# Reading an antibody interface on the KH-like domain of Der

The surface covered by this antibody Fv comprises a helix, a neighbouring strand and the loop joining them, mixing charged side chains with hydrophobic patches. It belongs to the KH-like domain of the GTPase Der from Levilactobacillus brevis.

Target sequence: KRVQSATLNDVVMDAIALNPTPSDNGKRLRVYYATQVAIAPPTFVVFVNDPKMMHFSYERFLENQIREHFDFEGTPIHLIERARK

Starting binder: VH: QVQLVQSGAEVKKPGASVKVSCKASGYTFTNYYMNWVRQATGQGLEWMGWIKPYDDKAGYAQKFQGRVTMTRNTSISTAYMELSSLRSEDTAVYYCARMPLSSQGNYFDYWGQGTTVTVSS VL: QSVLTQPPSVSAAPGQKVTISCSGSSSNIGGNSVSWYQQLPGTAPKLLIYDNNKRPSGIPDRFSGSKSGTSATLGITGLQTGDEADYYCGTLDRSLIDAWVFGGGTKLTVL

Predicted complex (target, then binder):
């Protein structure tokens, strides 16, 4: 199952509005853009300022928002963070 | 059937490092996070960190930042935890435990048998 | 000093009922699902309850879980001597950087 990039980005931005991204020492994780790169299993790349700031609990939160909005229950989701160059 | 089989017991001197392995079988290795939890004798469970096996990204509990490295080799379905600069208080049983990626819940559904690491002079 | 507070011990006779509490905060139990683990003497922990109140296959229905507010409860009815073990609650804590937290554990003694 492949999702539309515009809808994926809306879901991610709505998730951030619901639960703000982590901050550490005055720096905040920023998510610039997300895209789907595979379907089996569904695999999403989020482009961020610093991948090391994507903490375990926040990663699970984003995965679950994607799972819920696109109906991936029972399907493993892979989420990958990449720095924007 | 799901199995997590850990490497054998280790005896180390202070200042040394230890690397514990956890070989998975009976499931698709890349579809589960691997976590490491330790337990000193007579003490509770202490979470150390996790690794995503599909992209080799790990996160560590703050207590262990700088001393722990979690890695994996997907071709042999094996996760590793390496703890450096060992001290006597690192004497514990070290467990690997998997977390499903196919559901919203966060829980450890299968655990390895444990690896005893003893740090003594 | 566990982030999640459990009684250090509980006891009851065979056939009786006990509950084990797990008290946390809005950053952990209040916002995240709770799981419970049984650790029999000399063994690895085993998942007992997940998603607050669900039992994995093979766990009898005399084990139950619930969550209300910032607290979770494990219930055990029809106690057997084989239930004598340490019991731990666990959940995510969003106020700690990248942290899973466990309760301090409760030793159940069946008299």
């Amino acid at each position: 199952k492949r999702v539309q990039s515009a809808t994926l980005n809306d879901v991610v931005m709505d998730a951030i509005a619901l639960n703000p991204t982590p901050s550490d020492n005055g720096k905040r994780l920023r998510v610039y853009y997300a895209t789907q790169v595979a379907i089996a299993p569904p695999t999403f790349v989020v482009f961020v300022n610093d991948p090391k700031m994507m903490h375990f609990s926040y990663e699970r939160f984003l995965e679950n928002q994607i799972r819920e909005h696109f109906d991936f229950e029972g399907t493993p989701i892979h989420l990958i963070e990449r720095a924007r160059k | 059937q799901v199995q997590l089989v850990q490497s054998g017991a280790e005896v180390k001197k202070p200042g040394a490092s230890v690397k514990v392995s956890c070989k998975a079988s009976g499931y698709t290795f890349t579809n589960y996070y691997m976590n490491w939890v330790r337990q000193a004798t007579g003490q509770g469970l202490e979470w150390m960190g996790w690794i995503k096996p599909y992209d080799d990204k790990a996160g560590y509990a703050q207590k262990f930042q700088g001393r722990v490295t979690m890695t994996r080799n997907t071709s042999i379905s094996t996760a590793y935890m390496e703890l450096s600069s060992l001290r006597s208080e690192d004497t514990a049983v070290y467990y690997c435990a998997r977390m499903p990626l196919s559901s919203q819940g966060n829980y450890f559904d299968y655990w390895g048998q444990g690896t005893t690491v003893t740090v003594s002079s | 000093q566990s982030v999640l507070t459990q009684p250090p011990s509980v006891s009851a006779a065979p056939g009786q009922k006990v509950t084990i509490s797990c008290s946390g905060s809005s950053s952990n139990i209040g916002g995240n699902s709770v799981s419970w683990y049984q650790q029999l003497p000399g063994t690895a922990p085993k998942l007992l309850i997940y998603d607050n109140n669900k039992r994995p296959s093979g766990i009898p229905d005399r084990f139950s879980g619930s969550k209300s507010g910032t607290s979770a409860t494990l219930g055990i009815t029809g106690l057997q001597t084989g239930d004598e073990a340490d019991y731990y609650c666990g959940t995510l804590d969003r106020s700690l950087i990248d942290a899973w937290v466990f309760g301090g554990g409760t030793k159940l003694t069946v008299l």

All structures and binding effects here are computed, not measured. H: and L: mark the binder's heavy and light chains, and unprefixed residues belong to the target. Numbering is sequential along each chain. Each mutant is made from, and compared with, the parent sequence, meaning the best design so far.

## H:W50L + H:Q104K

H:Trp50 in CDR-H2 rests against Phe56. H:Gln104 in CDR-H3 lies against Asn64, its backbone hydrogen bonding to Arg60 and Asn64. How do these replacements affect predicted binding strength?

Result: It increases, and this mutant becomes the parent sequence. H:Leu50 still meets Phe56, while H:Lys104 keeps the old contacts and adds a salt bridge to Glu68. That charge pairing plausibly helps, though neither replacement is tested alone.

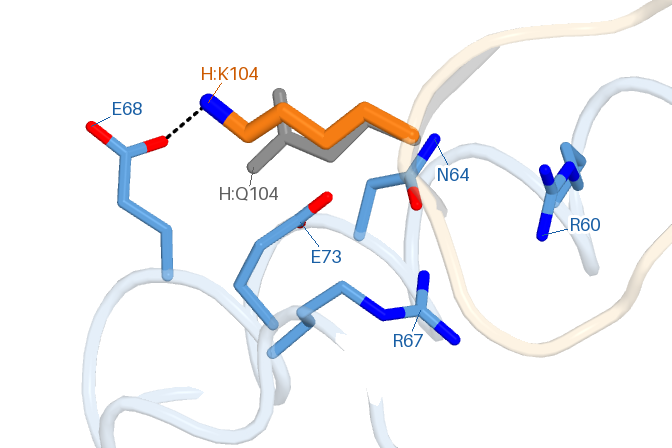
H:Q104K beside Arg60, Asn64 and Glu68, with the old side chain gray, the new one orange and target residues blue. Dashes in these pictures mark polar contacts in a single prediction; a bond that most other predictions lack is treated as absent in the text.

## H:Y33N + L:R94Q

H:Tyr33 in CDR-H1 covers Phe56 and Arg60 and hydrogen bonds to Glu63, while L:Arg94 in CDR-L3 grazes Ser57. Quick check: predicted gain, loss or wash?

Result: Loss. L:Gln94 settles against Ser57, but H:Asn33 hardly reaches Phe56. Asparagine is probably too short to replace tyrosine's ring and hydroxyl.

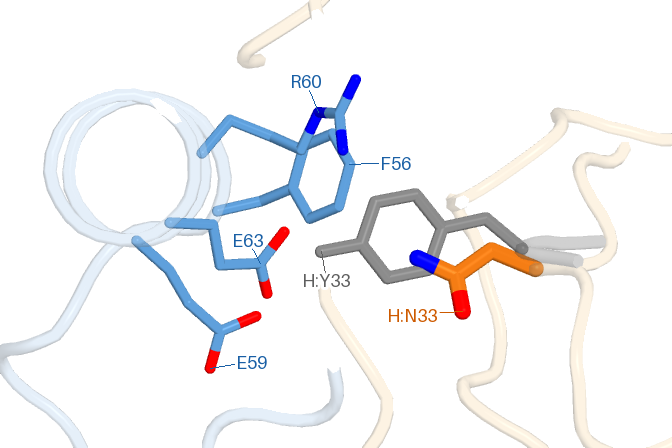
H:Y33N with Phe56, Arg60 and Glu63.

## L:I97G

L:Ile97 in CDR-L3 leans on His55. Does removing its side chain strengthen predicted binding?

Result: No, it stays about the same, and the parent sequence stands. L:Gly97 makes no lasting contact, suggesting that the isoleucine's packing is dispensable.

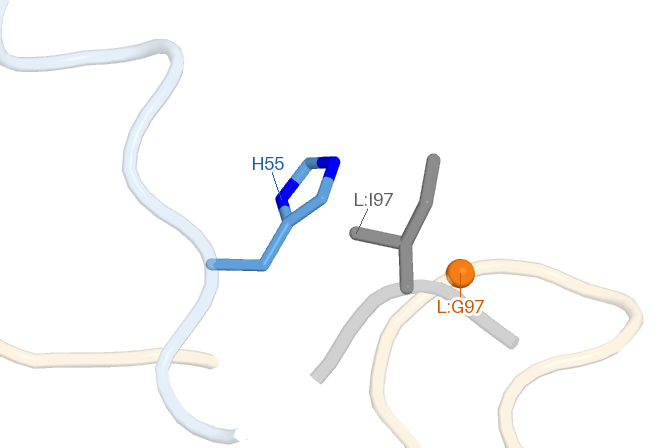
L:I97G beside His55.

## H:L50W + H:Y54D + H:N106M

H:Leu50 touches Phe56. H:Tyr54 in CDR-H2 lies across His78, Leu79 and Ile80, hydrogen bonding to Glu59 and the Leu79 backbone. H:Asn106 in CDR-H3 hydrogen bonds to Arg60. True or false: these replacements strengthen predicted binding.

Result: False; it gets far weaker, and the binder shifts. H:Trp50 meets Phe56, H:Met106 touches Arg60 without a hydrogen bond, and H:Asp54 contacts Pro76 and bonds to His78. Losing the ring along the strand is one likely cost.

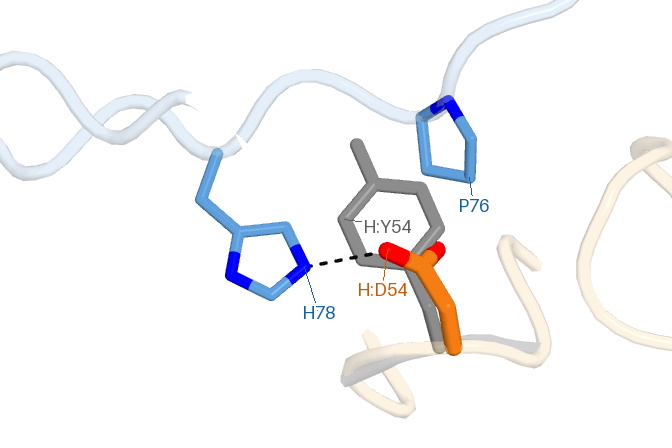
H:Y54D near Pro76 and His78, with the old binder laid onto the new pose.

## H:Y33F + H:L50F + H:Y54A

H:Tyr33 and H:Leu50 share Phe56, the tyrosine also engaging Arg60 and Glu63, while H:Tyr54 covers the strand. What is the predicted impact on binding strength?

Result: It decreases sharply. The binder cannot be placed reliably, so its new contacts are unknown. Removing both the H:Tyr33 hydroxyl and the H:Tyr54 ring may undermine helix and strand contacts together.

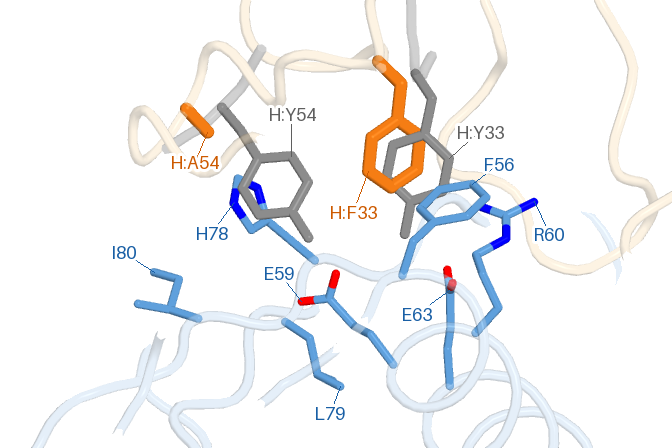
H:Y33F + H:Y54A with Phe56, Glu63, His78 and Ile80.

## L:I97G + L:D98Q + L:A99G

In CDR-L3, L:Ile97 contacts His55, L:Asp98 brushes Ser57 and L:Ala99 has no consistent target partner. Is the prediction a gain, a loss or a wash?

Result: A slight gain, and all three replacements carry forward. L:Gly97, L:Gln98 and L:Gly99 only skim His55, Ser57 and Phe56, respectively, so the contacts do not explain the improvement.

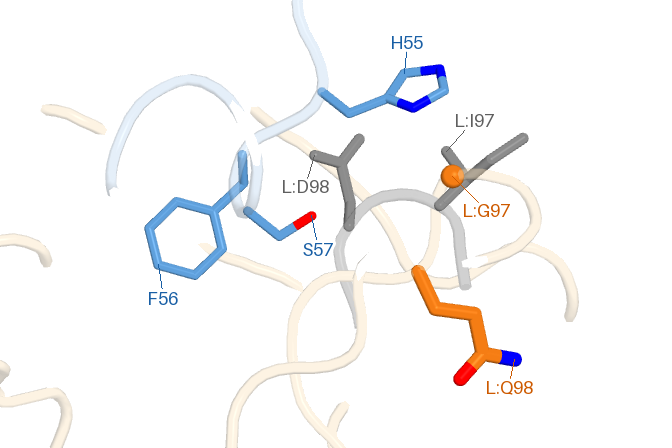
L:D98Q + L:I97G near His55, Phe56 and Ser57.

## H:M99L

H:Met99 in CDR-H3 sits against Phe56. Is leucine expected to strengthen binding?

Result: Yes, slightly, and it joins the parent sequence. H:Leu99 keeps the Phe56 contact, and hydrogen bonds appear from the backbones of H:Lys104 to Glu73 and L:Gly97 to Ser57. The less flexible leucine may help settle the loops.

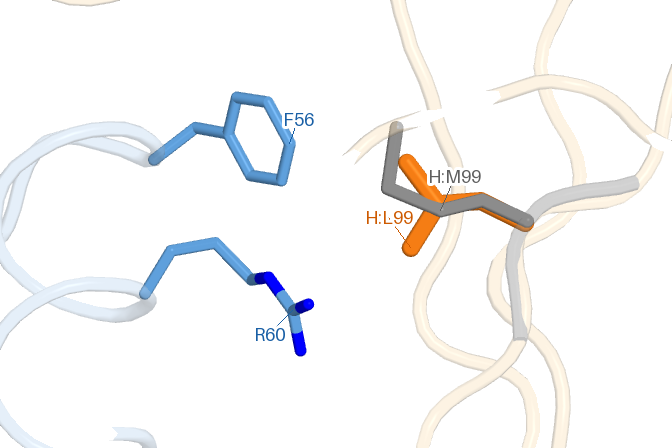
H:M99L beside Phe56 and Arg60.

## H:L50M + H:L101H

H:Leu50 meets Phe56, while the backbone of H:Leu101 in CDR-H3 hydrogen bonds to Arg67 and the Ile77 backbone. True or false: this pair improves modelled binding.

Result: False; it gets much weaker. H:Met50 still meets Phe56, and H:His101 keeps Arg67 but bonds to Glu63 instead of Ile77. Nearby backbone bonds to Arg60 and Arg67 disappear, suggesting a disturbed CDR-H3.

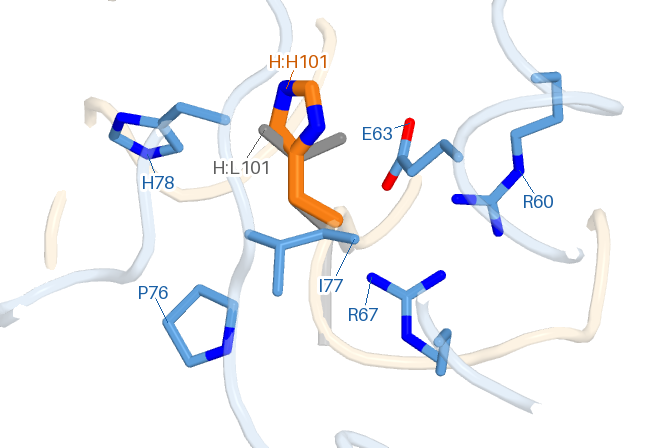
H:L101H with Glu63, Arg67 and Ile77.

## H:Y54G + H:K104S

H:Tyr54 spans His78 to Ile80, and H:Lys104 pairs with Glu68. What happens to computed binding strength?

Result: It decreases greatly, and the binder repositions. H:Gly54 loses hold of the strand, while H:Ser104 hydrogen bonds to Glu68 and Glu73. Those bonds apparently cannot offset the missing ring and charge.

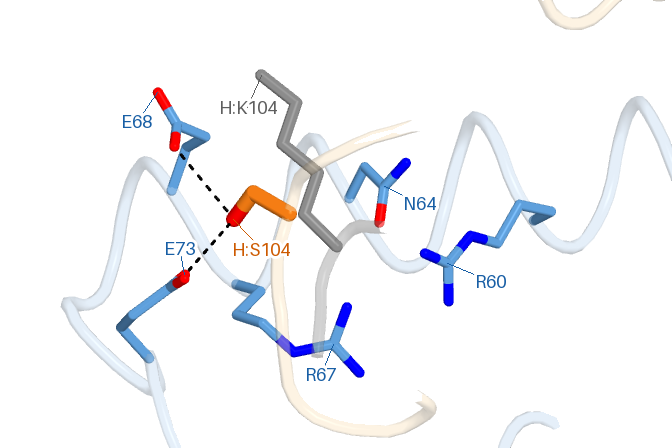
H:K104S with Asn64, Glu68 and Glu73.

## H:S103E + H:N106E

In CDR-H3, the H:Ser103 backbone hydrogen bonds to Arg60 and Arg67, and H:Asn106 also bonds to Arg60. Quick check on these glutamates: predicted gain, loss or wash?

Result: Loss. H:Glu106 forms a salt bridge with Arg60 and bonds to Asn64, but H:Glu103 sits near the likewise negative Glu73, and H:Lys104 loses backbone bonds to Arg60 and Asn64. Repulsion and loop distortion may outweigh the new pairing.

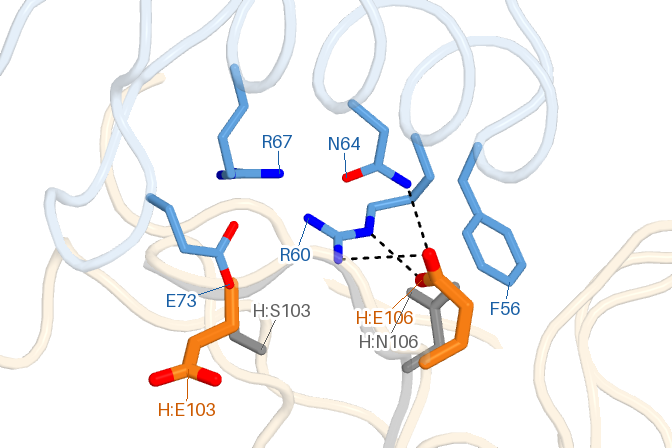
H:S103E + H:N106E with Arg60, Asn64 and Glu73.

## H:Y54F

H:Tyr54 lies along the strand and hydrogen bonds to the Leu79 backbone. Does removing its hydroxyl strengthen predicted binding?

Result: No, it stays about the same, and tyrosine is retained. H:Phe54 lacks the hydrogen bond but still covers His78, Leu79 and Ile80, implying that the ring matters more than the hydroxyl.

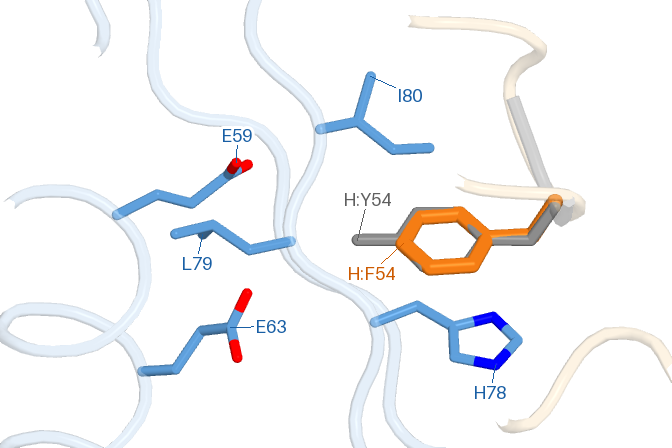
H:Y54F with His78, Leu79 and Ile80.

## H:S102W

H:Ser102 in CDR-H3 nestles against Gly74, Thr75 and Pro76, bonding backbone to backbone with Gly74. True or false: tryptophan strengthens computed binding.

Result: False; it gets slightly weaker. H:Trp102 keeps these contacts and adds a backbone bond to Thr75, but H:Lys104 loses its links to Glu68 and Glu73. Accommodating the bulky ring may cost contacts further along the loop.

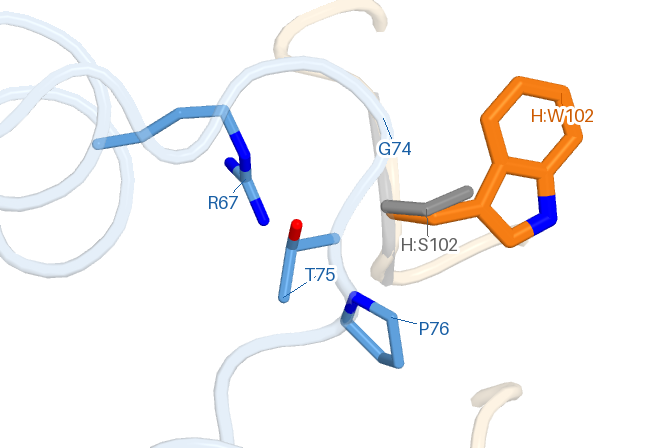
H:S102W beside Gly74, Thr75 and Pro76.

## H:L101F + L:L92H + L:Q98Y

The H:Leu101 backbone bonds to Arg67 and Ile77. In CDR-L3, L:Leu92 touches Phe56 and Ser57, and L:Gln98 touches His55. How does predicted binding strength respond?

Result: It decreases steeply. No dependable binding geometry emerges, so contacts cannot explain why. Crowding by the new rings is one possibility.

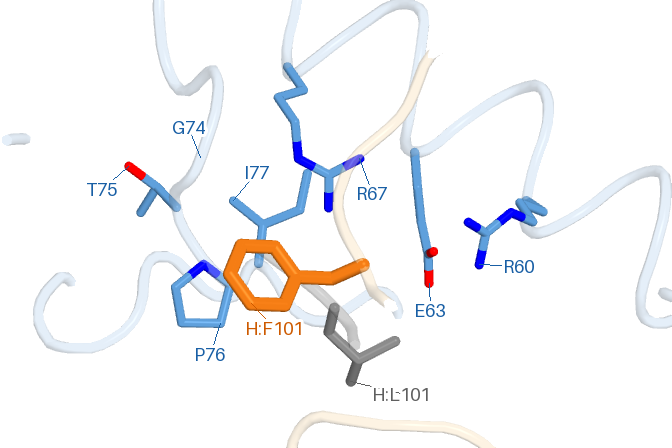
H:L101F with Arg67, Pro76 and Ile77.

## H:K52H

H:Lys52 in CDR-H2 forms salt bridges with Glu59 and Glu81 and hydrogen bonds to the Leu79 backbone. Is histidine a predicted gain, loss or wash?

Result: A large loss. H:His52 merely brushes Glu59, and CDR-H1 loses contacts with Pro76 and His78. Shorter and mostly uncharged, histidine presumably cannot link the acidic groups of helix and strand.

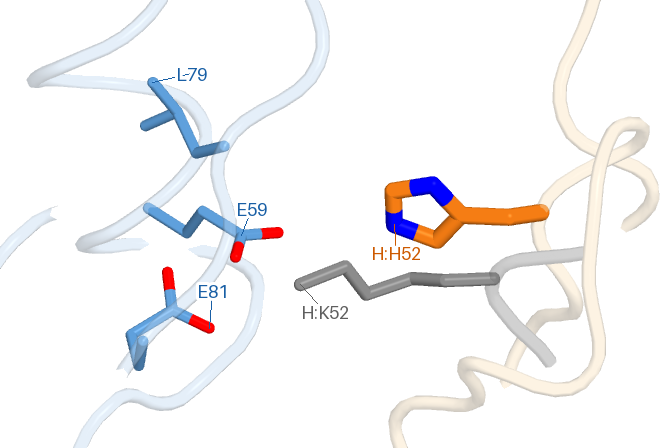
H:K52H with Glu59, Leu79 and Glu81.

## H:Y54F + H:L99I + H:N106Y

H:Tyr54 covers the strand, H:Leu99 contacts Phe56, and H:Asn106 bonds to Arg60. Do these replacements strengthen modelled binding?

Result: No, it gets far weaker. H:Phe54 stays on the strand, H:Ile99 scarcely reaches Phe56, and H:Tyr106 rests on Phe56 and Arg60 without the hydrogen bond. Because H:Y54F alone changes little, suspicion falls on the CDR-H3 replacements.

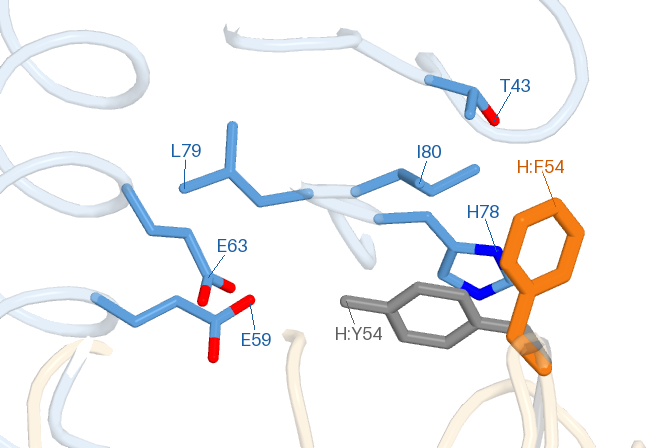
H:Y54F with Thr43, His78 and Ile80.

## H:N106M + H:Y107A

H:Asn106 hydrogen bonds to Arg60, while its neighbour H:Tyr107 has no persistent target contact. True or false: this pair strengthens predicted binding.

Result: False; it gets weaker. H:Met106 lies against Phe56 and Arg60, H:Ala107 stays unengaged, and CDR-H3 loses backbone bonds to Arg60, Asn64 and Arg67. Either original residue may support the loop's shape.

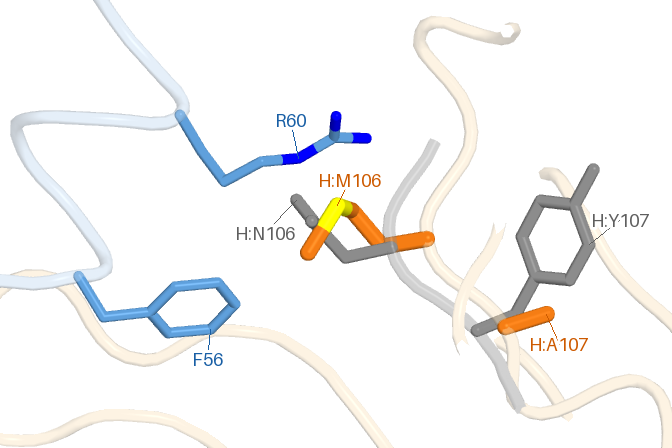
H:N106M + H:Y107A with Phe56 and Arg60.

## H:L50W + H:Y54F + H:K104L

H:Leu50 touches Phe56, H:Tyr54 lines the strand, and H:Lys104 pairs with Glu68. What is the expected impact on binding strength?

Result: It decreases greatly. H:Trp50 contacts Phe56 and Glu59, H:Phe54 keeps the strand packing, and H:Leu104 lies against Asn64, Arg67 and Glu68 without a salt bridge. The lost charge, the returning tryptophan or both are probably responsible.

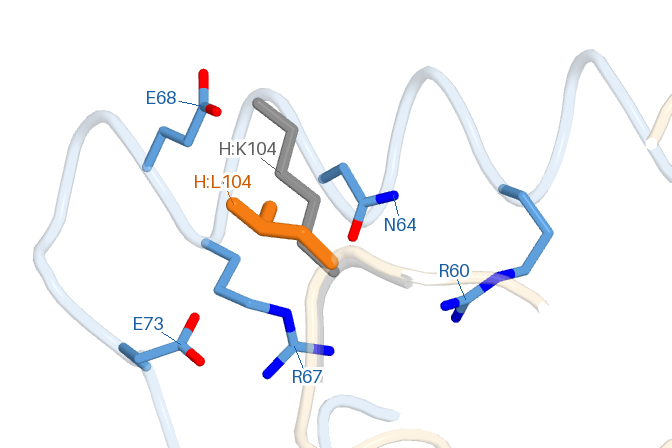
H:K104L with Asn64, Arg67 and Glu68.

## H:N31V + H:N106Y

H:Asn31 in CDR-H1 touches Pro76 and hydrogen bonds to His78, while H:Asn106 bonds to Arg60. Quick check: computed gain, loss or wash?

Result: A large loss. H:Val31 and H:Tyr106 still touch Pro76 and Arg60, respectively, but neither keeps its hydrogen bond, and H:Tyr33 lets go of Phe56 and Glu63. Packing alone seems a poor substitute at one or both sites.

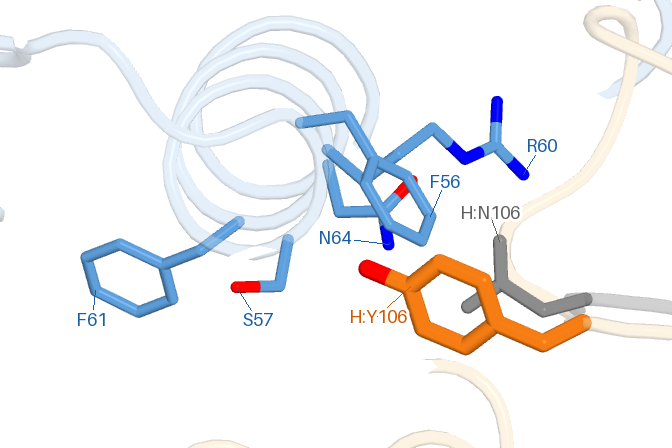
H:N106Y with Phe56, Arg60 and Asn64.

## The resulting design

The best design combines H:W50L + H:M99L + H:Q104K + L:I97G + L:D98Q + L:A99G. It is predicted to bind far better than the starting binder, with a confidently modelled interface.

Final sequence: VH: QVQLVQSGAEVKKPGASVKVSCKASGYTFTNYYMNWVRQATGQGLEWMGLIKPYDDKAGYAQKFQGRVTMTRNTSISTAYMELSSLRSEDTAVYYCARLPLSSKGNYFDYWGQGTTVTVSS VL: QSVLTQPPSVSAAPGQKVTISCSGSSSNIGGNSVSWYQQLPGTAPKLLIYDNNKRPSGIPDRFSGSKSGTSATLGITGLQTGDEADYYCGTLDRSLGQGWVFGGGTKLTVL

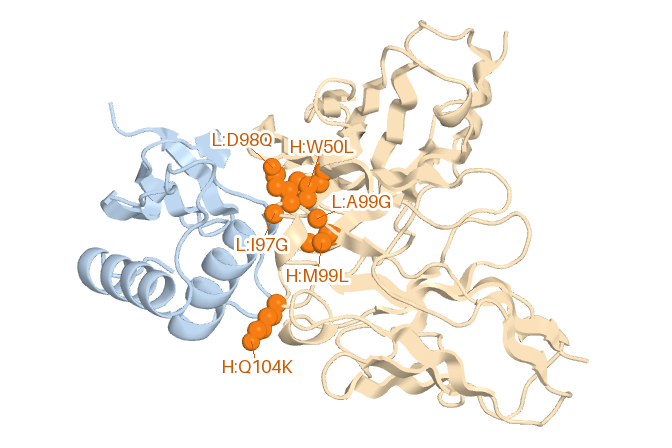
The whole final complex, with the target pale blue, the binder pale orange and side chains that differ from the start as orange spheres.

## What this target wants from a binder

Along the strand, the predictions favor a long, positive side chain, H:Lys52, between Glu59 and Glu81, and an aromatic ring at H:54, either tyrosine or phenylalanine. Single replacements inform both preferences.

On the helix, they favor surrounding Phe56 with H:Tyr33 and leucines at H:50, H:99 and L:92, while H:Lys104 pairs with Glu68 and H:Asn106 hydrogen bonds to Arg60. H:Asn31 supplies a similar polar contact on the strand at His78. Apart from H:Leu99, these preferences rest on combined replacements. The glycine-containing CDR-L3 offers only a slight predicted advantage.

The predictions also favor preserving the CDR-H3 backbone bonds to Arg60, Asn64 and Arg67. They argue against histidine at H:52 and, mildly, tryptophan at H:102. Less directly, they discourage small residues at H:33 or H:54, rings at H:101, negative charge beside Glu73, and trading the H:Asn106 hydrogen bond for hydrophobic bulk.